Mutating a nanobody against the MPN domain of VS_0182

The target is the MPN domain of the UPF0758 protein VS_0182 from Vibrio atlanticus.

Target sequence: ALTSPSHTKLYLSSILRDRQREAFYILFLDNQNRVIKDEVMFEGTIDAASVYPREVVKRALHHNAAALILAHNHPSGVAEPSQADRRITRRLTDALALVDIRILDHFVVGDGEVISFAERGWI

Starting nanobody, numbered sequentially along the chain: EVQLVESGGGLVQPGRSLTLSCAASGFTFRLYIMGWYRQAPGKQRELVAAIFNKRTLYADSVKGRFTISRDNAKNSIYLQMNSLRPEDTALYYCAADSTRNLWKMYWGQGTQVTVSS

In silico complex, binder last:
Amino acid sequence: ALTSPSHTKLYLSSILRDRQREAFYILFLDNQNRVIKDEVMFEGTIDAASVYPREVVKRALHHNAAALILAHNHPSGVAEPSQADRRITRRLTDALALVDIRILDHFVVGDGEVISFAERGWI
Amino acid sequence: EVQLVESGGGLVQPGRSLTLSCAASGFTFRLYIMGWYRQAPGKQRELVAAIFNKRTLYADSVKGRFTISRDNAKNSIYLQMNSLRPEDTALYYCAADSTRNLWKMYWGQGTQVTVSS
């Protein structure tokens, strides 16, 4: 079956591209990969852009999610993921796996492009 | 009952242009991500262009040559294809995806574009 990561990129770009500060966004999915809920989880300064696995797990369980898609923007416009982005993604993957919730992808939104961790082979 | 109907395909010489159209029905058009995909014989279907909320995304192979556009009043999308090359030869599909189910896409039947001398 064909998936639509490109449509996910476009949707996320429509929401995140023009934000002035970093925002960490999550799509909460059911077992059929339908979006149950999508929301900004964290936003603001570098300290506020730190992703807290406990909070992500709490929200995922609250929504009865089976899977997540992660996203955040780079206000600079450069979509290339940082090493910190990669470490945070690994941390979240490990945390959610303990409660049987899959992370399907992480998208980084820049000004003219969106980069997928899955397309890069990092997930 | 989502329906997507493509038109505008044909045989053209390299360097020429075509415009593809897709008329959509059966859903709230403005809430759907719309796109064009293509499939050449023996190859997998690949993204050409997508559009949502005035944002666009293009495959690297078509950037600068193809332009996707959307008319919400007519429930239609278009693909302007300029500077066509033989490697653009493919069956071109209109696709629609709900923002509420990003993994389920609806497809048209396709329109053939053939670029040859």

All structures and binding effects here are computed rather than measured, and may be mistaken.

Q: The binder's Phe52, in CDR2, rests against target Leu10, Tyr11 and Ser14, and its Met105, in CDR3, against target His7. Can Phe52Leu with Met105Leu be regarded as beneficial?

A: No, the pair is predicted to be detrimental, so the starting design remains the template, the best so far on which each step builds. No reliable complex emerges. Leucine may cover the target helix less well than an aromatic ring.

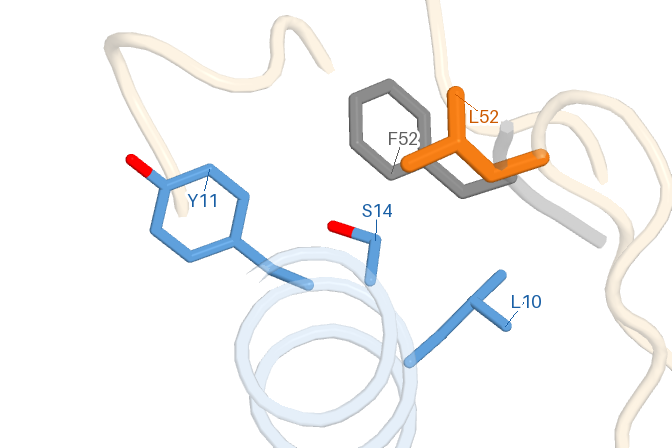
Phe52Leu near target Leu10, Tyr11 and Ser14, with the old side chain gray, the new orange and target residues blue. Dashes in these pictures mark polar contacts in a single prediction; the text follows the consensus of the predictions, so the two can differ.

Q: The binder's Leu57, in CDR2, touches target Ser6. Hypothetically, would Leu57Tyr, with Met105Phe beside target His7, make binding worse or better?

A: Worse, by prediction, with no dependable placement. The rings may be too bulky here.

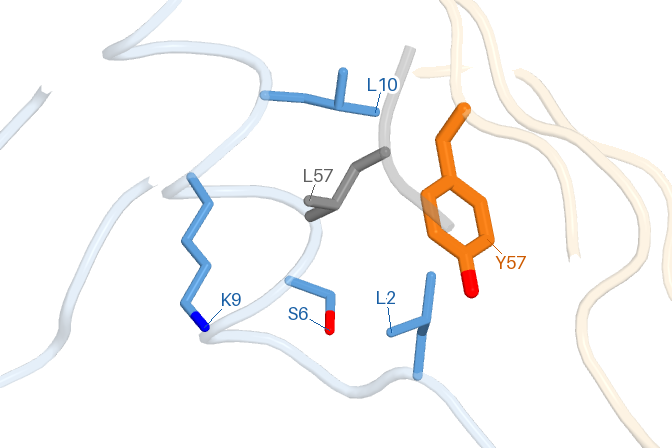
Leu57Tyr near target Leu2, Ser6, Lys9 and Leu10.

Q: The binder's Asn101, in CDR3, lies against target Arg34. Does Asn101Asp, with Leu57Asp beside target Ser6, tighten or loosen binding?

A: Neither; predicted binding is about the same, and the template stays. Asp57 hydrogen-bonds to Ser6 and Asp101 adds a salt bridge to Arg34, perhaps only repaying the cost of stripping water from the charges.

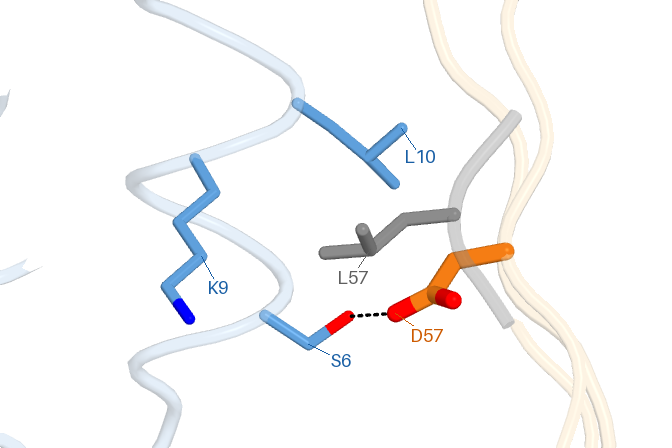
Leu57Asp near target Ser6, Lys9 and Leu10.

Q: The binder's Gly35, in CDR1, has no consistent target contact. Is Gly35Gln beneficial alongside Leu57Trp, next to target Ser6?

A: No, the computed effect is detrimental, and the binding geometry is uncertain. Either larger side chain could crowd its surroundings.

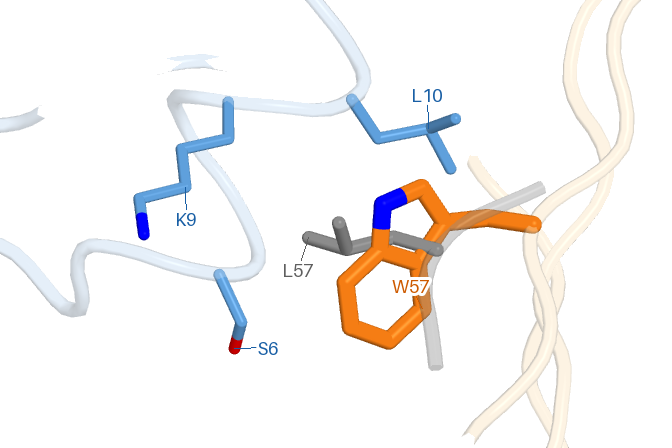
Leu57Trp near target Ser6, Lys9 and Leu10.

Q: In CDR2, Ala50 grazes target His7 and Leu10, while Arg55 lies against target Ser14 and Arg17 and forms a salt bridge with Asp18. Would Ala50Tyr with Arg55Asp make binding worse or better?

A: Worse, as modelled, with no convincing complex. Tyrosine may not fit, and Asp55 could repel target Asp18.

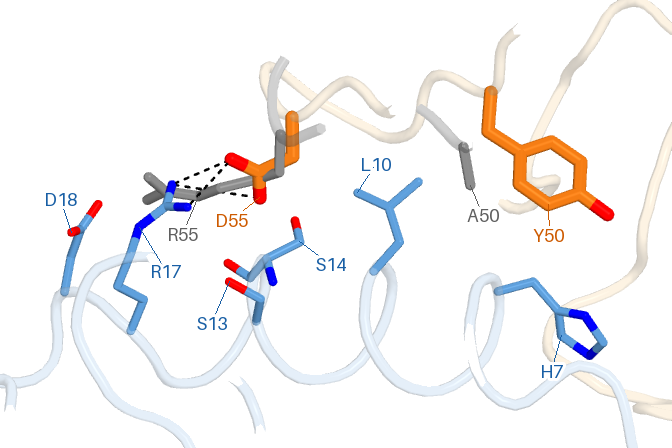
Arg55Asp and Ala50Tyr near target His7, Leu10, Arg17 and Asp18.

Q: In CDR3, Arg100 shares a backbone hydrogen bond with target Val35. Does Arg100Glu, with Gly35Leu at the noncontacting CDR1 glycine, give tighter or looser binding?

A: Looser is the prediction, and the binder's placement is unresolved. Leucine may crowd the fold, or glutamate may disfavor nearby acidic target residues.

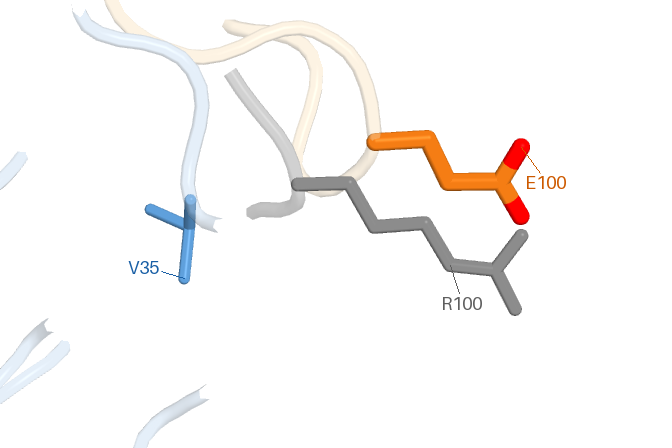
Arg100Glu, overlaid on the template's pose, near target Val35.

Q: The binder's Arg55 pairs with target Asp18 and sits close to the positive Arg17. Can Arg55Tyr alone be considered beneficial?

A: Yes, it is predicted to be beneficial, and it enters the template. Tyr55 lies against target Ser13, Ser14 and Arg17 and hydrogen-bonds to Asp18, which also gains a salt bridge with binder Lys54. The neutral ring probably relieves repulsion while its hydroxyl keeps a polar link.

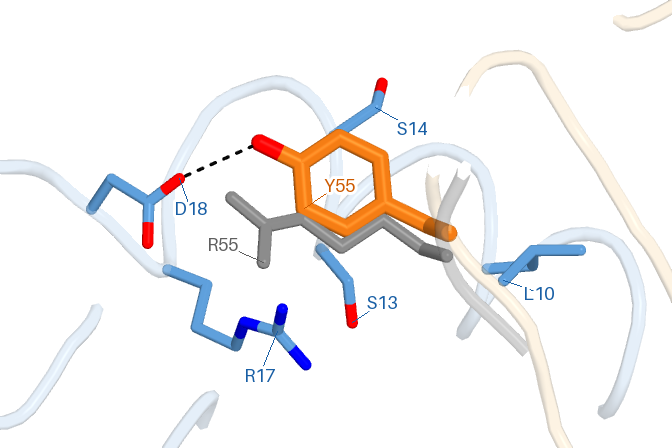
Arg55Tyr near target Ser13, Ser14, Arg17 and Asp18.

Q: The binder's Phe52 and Tyr55 line the target from Leu10 to Asp18. Would Phe52Thr with Tyr55Gly be worse or better?

A: Far worse, by prediction. No trustworthy complex forms, plausibly because so much aromatic surface is gone.

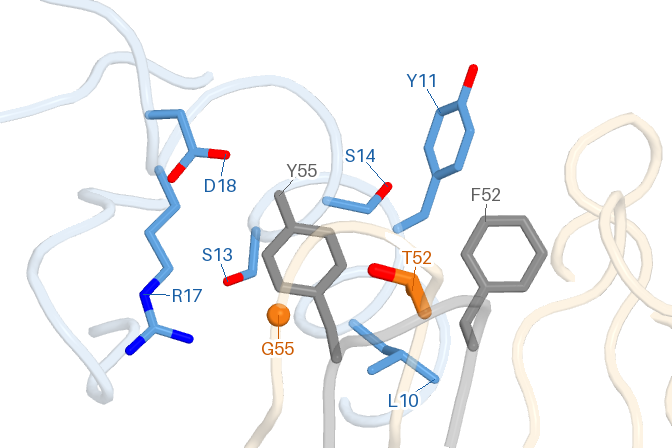
Tyr55Gly and Phe52Thr near target Leu10, Tyr11, Ser14 and Arg17.

Q: In CDR2, Lys54 pairs with target Asp18, and Phe52 covers target Leu10, Tyr11 and Ser14. Does the variant with Phe52Met and Lys54Asn bind more tightly or more loosely?

A: Much more loosely, as computed, with no settled placement. Flexible methionine may substitute poorly for a flat ring, and asparagine cannot form the salt bridge.

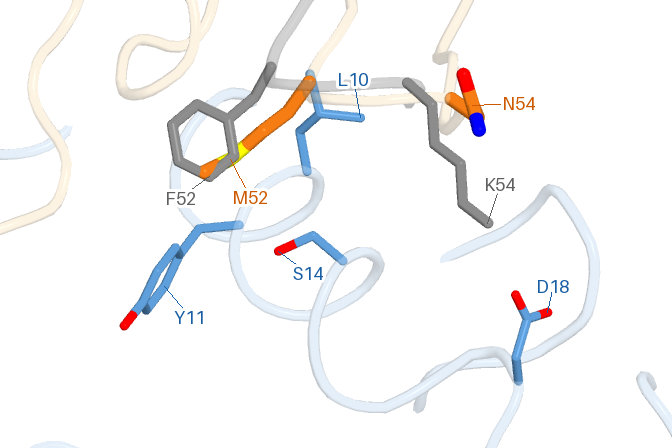
Phe52Met and Lys54Asn near target Leu10, Tyr11, Ser14 and Asp18.

Q: The binder's Ile33, in CDR1, presses against target His7. Is Ile33Thr beneficial?

A: No, it is predicted to be highly detrimental, leaving no reliable structure to inspect. Threonine is similarly branched but smaller and polar, suggesting that hydrophobic bulk matters here.

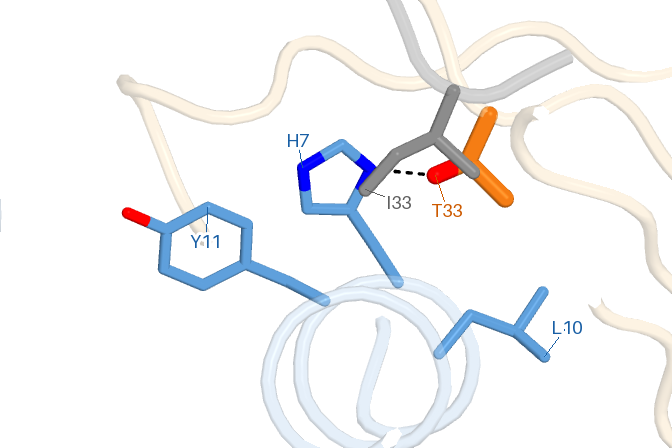
Ile33Thr near target His7, Leu10 and Tyr11.

Q: The binder's Asp97, in CDR3, touches and hydrogen-bonds to target His7, while its Tyr55 bonds to target Asp18. Hypothetically, would Tyr55Ser with Asp97Tyr be worse or better?

A: Far worse in the prediction, with an uncertain complex. Serine probably loses the ring's packing, and Tyr97 may crowd the histidine.

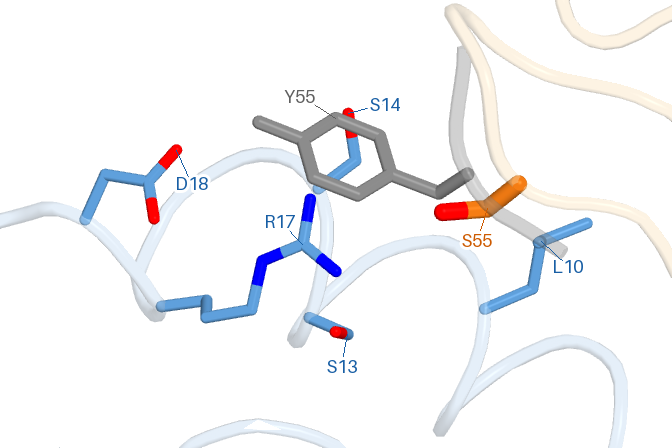
Tyr55Ser near target Ser13, Ser14, Arg17 and Asp18.

Q: The binder's Ile33 and Met105 both touch target His7. Does Ile33Leu with Met105Thr tighten or loosen binding?

A: It is expected to loosen it greatly, and no clear arrangement emerges. Leucine keeps the hydrophobicity, so shape may matter at 33, though shortening residue 105 could also be responsible.

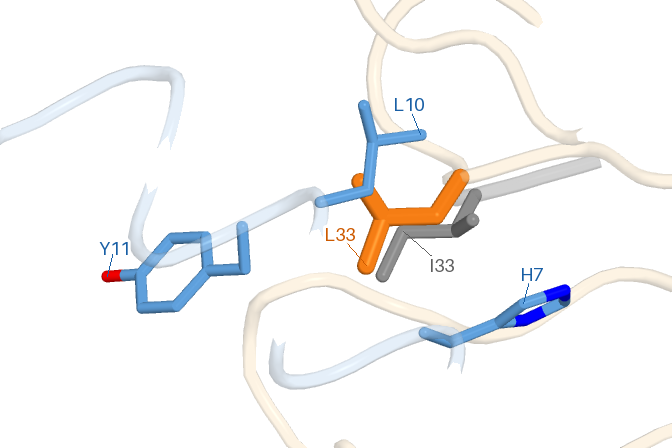
Ile33Leu near target His7, Leu10 and Tyr11.

Q: In CDR3, Thr99 rests on target Tyr11, and Trp103 on target Ala1, Thr3 and Asn33. Can Thr99Pro with Trp103Ser be regarded as beneficial?

A: Yes, the predicted benefit is large, and both join the template. Pro99 stays against Tyr11, Ser103 hydrogen-bonds to the backbone of target Gln32, and the backbones of binder Ser103 and Leu102 bond to Thr3. Binder Lys54 loses its salt bridge. Proline may stiffen the loop and serine let it settle closer, but their effects are not separated.

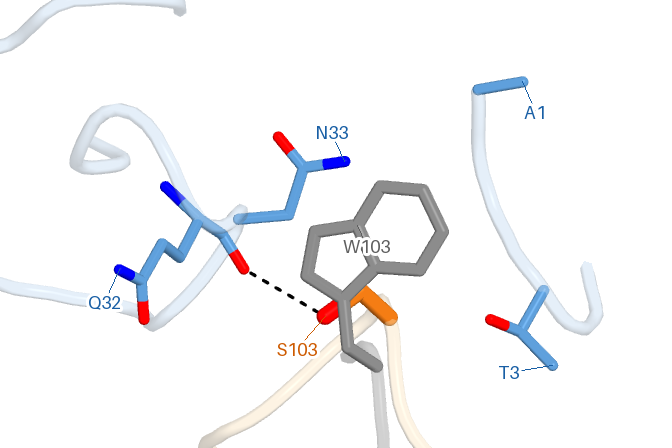
Trp103Ser near target Ala1, Thr3, Gln32 and Asn33.

Q: The binder's Ile33 contacts target His7, and its Ala50 brushes His7 and Leu10. Would Ile33His with Ala50Asn make binding worse or better?

A: Far worse, as modelled, without a credible complex. Polar side chains may fit poorly in this apparently snug patch.

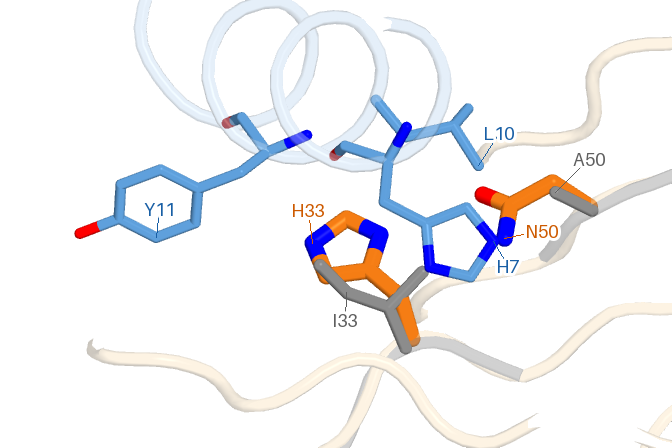
Ile33His and Ala50Asn, overlaid on the template's pose, near target His7, Leu10 and Tyr11.

Q: The binder's Asp97 bonds to target His7, while its Arg100 holds target Val35 and now forms a salt bridge with Asp38. Does the variant with Asp97Ser and Arg100Lys bind more tightly or more loosely?

A: More tightly than the template, by prediction, so both are carried forward. Ser97 keeps the hydrogen bond with less packing, and Lys100 retains arginine's interactions. These contacts do not explain the gain.

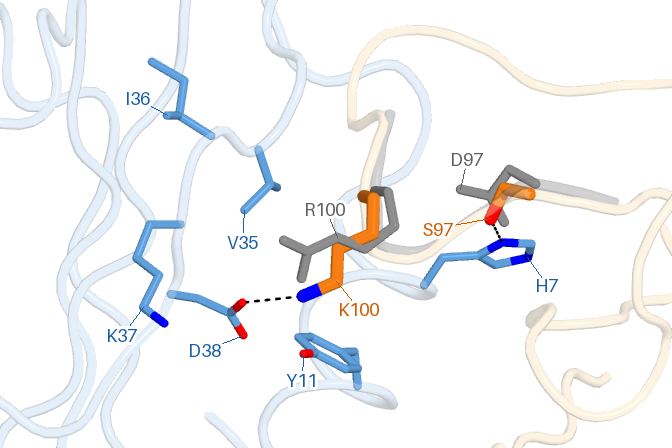
Arg100Lys and Asp97Ser near target His7, Tyr11, Val35 and Asp38.

Q: The binder's Ser97 bonds to target His7, and its Pro99 meets target Tyr11. Is Ser97Asp with Pro99Ile beneficial?

A: No, the computed effect is strongly detrimental. Both positions keep their partners, but binder Lys100 loses its salt bridge, and Ser103 trades target Gln32 for Asn33. Losing proline may reshape the loop, though aspartate could contribute.

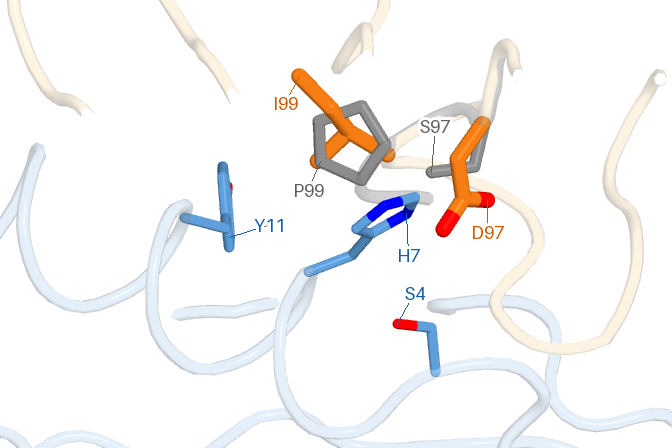
Pro99Ile and Ser97Asp near target Ser4, His7 and Tyr11.

Q: The binder's Leu57 touches target Ser6. Would Leu57His, with Pro99Ala beside target Tyr11, be worse or better?

A: Far worse, by prediction. His57 only skims target Ser6 and Leu10, although Ala99 still meets Tyr11 and binder Lys54 regains target Asp18. Weaker packing or a floppier CDR3 could be responsible.

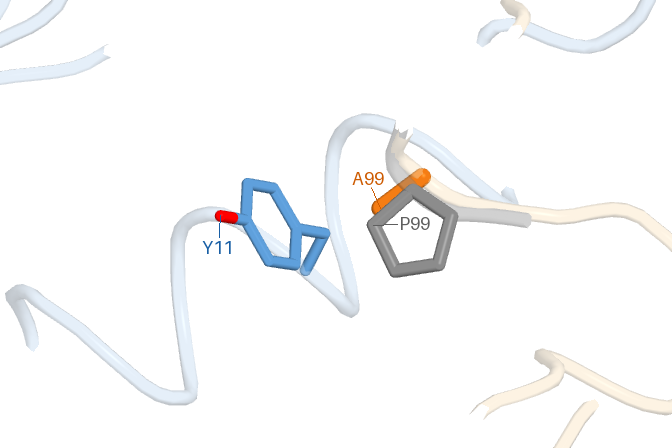
Pro99Ala near target Tyr11.

The best design overall carries Arg55Tyr, Asp97Ser, Thr99Pro, Arg100Lys and Trp103Ser. It is predicted to bind far better than the start, with a confidently modelled interface.

Final sequence: EVQLVESGGGLVQPGRSLTLSCAASGFTFRLYIMGWYRQAPGKQRELVAAIFNKYTLYADSVKGRFTISRDNAKNSIYLQMNSLRPEDTALYYCAASSPKNLSKMYWGQGTQVTVSS

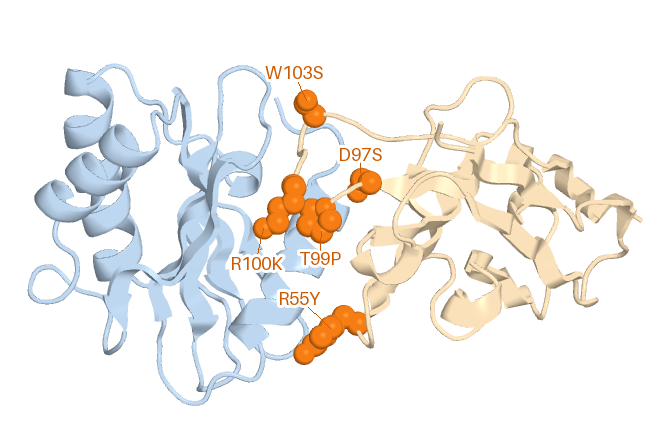
The final complex, with the target pale blue, the binder pale orange and side chains that differ from the start as orange spheres.

The predictions favor a binder that fits closely along the target helix. Binder Ile33, Met105 and framework Tyr37 surround target His7, with a small hydrogen-bonding serine at 97. Farther along, aromatic rings are favored: Phe52 against target Leu10, Tyr11 and Ser14, and neutral Tyr55 beside target Arg17 and Asp18. Only the preferences for Ile33 and Tyr55 rest on single mutations; the others are inferred from pairs or contacts.

In CDR3, the favored combination has rigid Pro99 on target Tyr11, positive Lys100 at target Asp38, hydrophobic Leu102 against target Leu2, Leu29 and Val35, and small, polar Ser103 by target Gln32, supported by backbone hydrogen bonds. The predictions argue against replacing the binder's Ile33, Pro99 or Met105, removing its rings at 52 and 55, or adding bulk at 35, 50 and 57.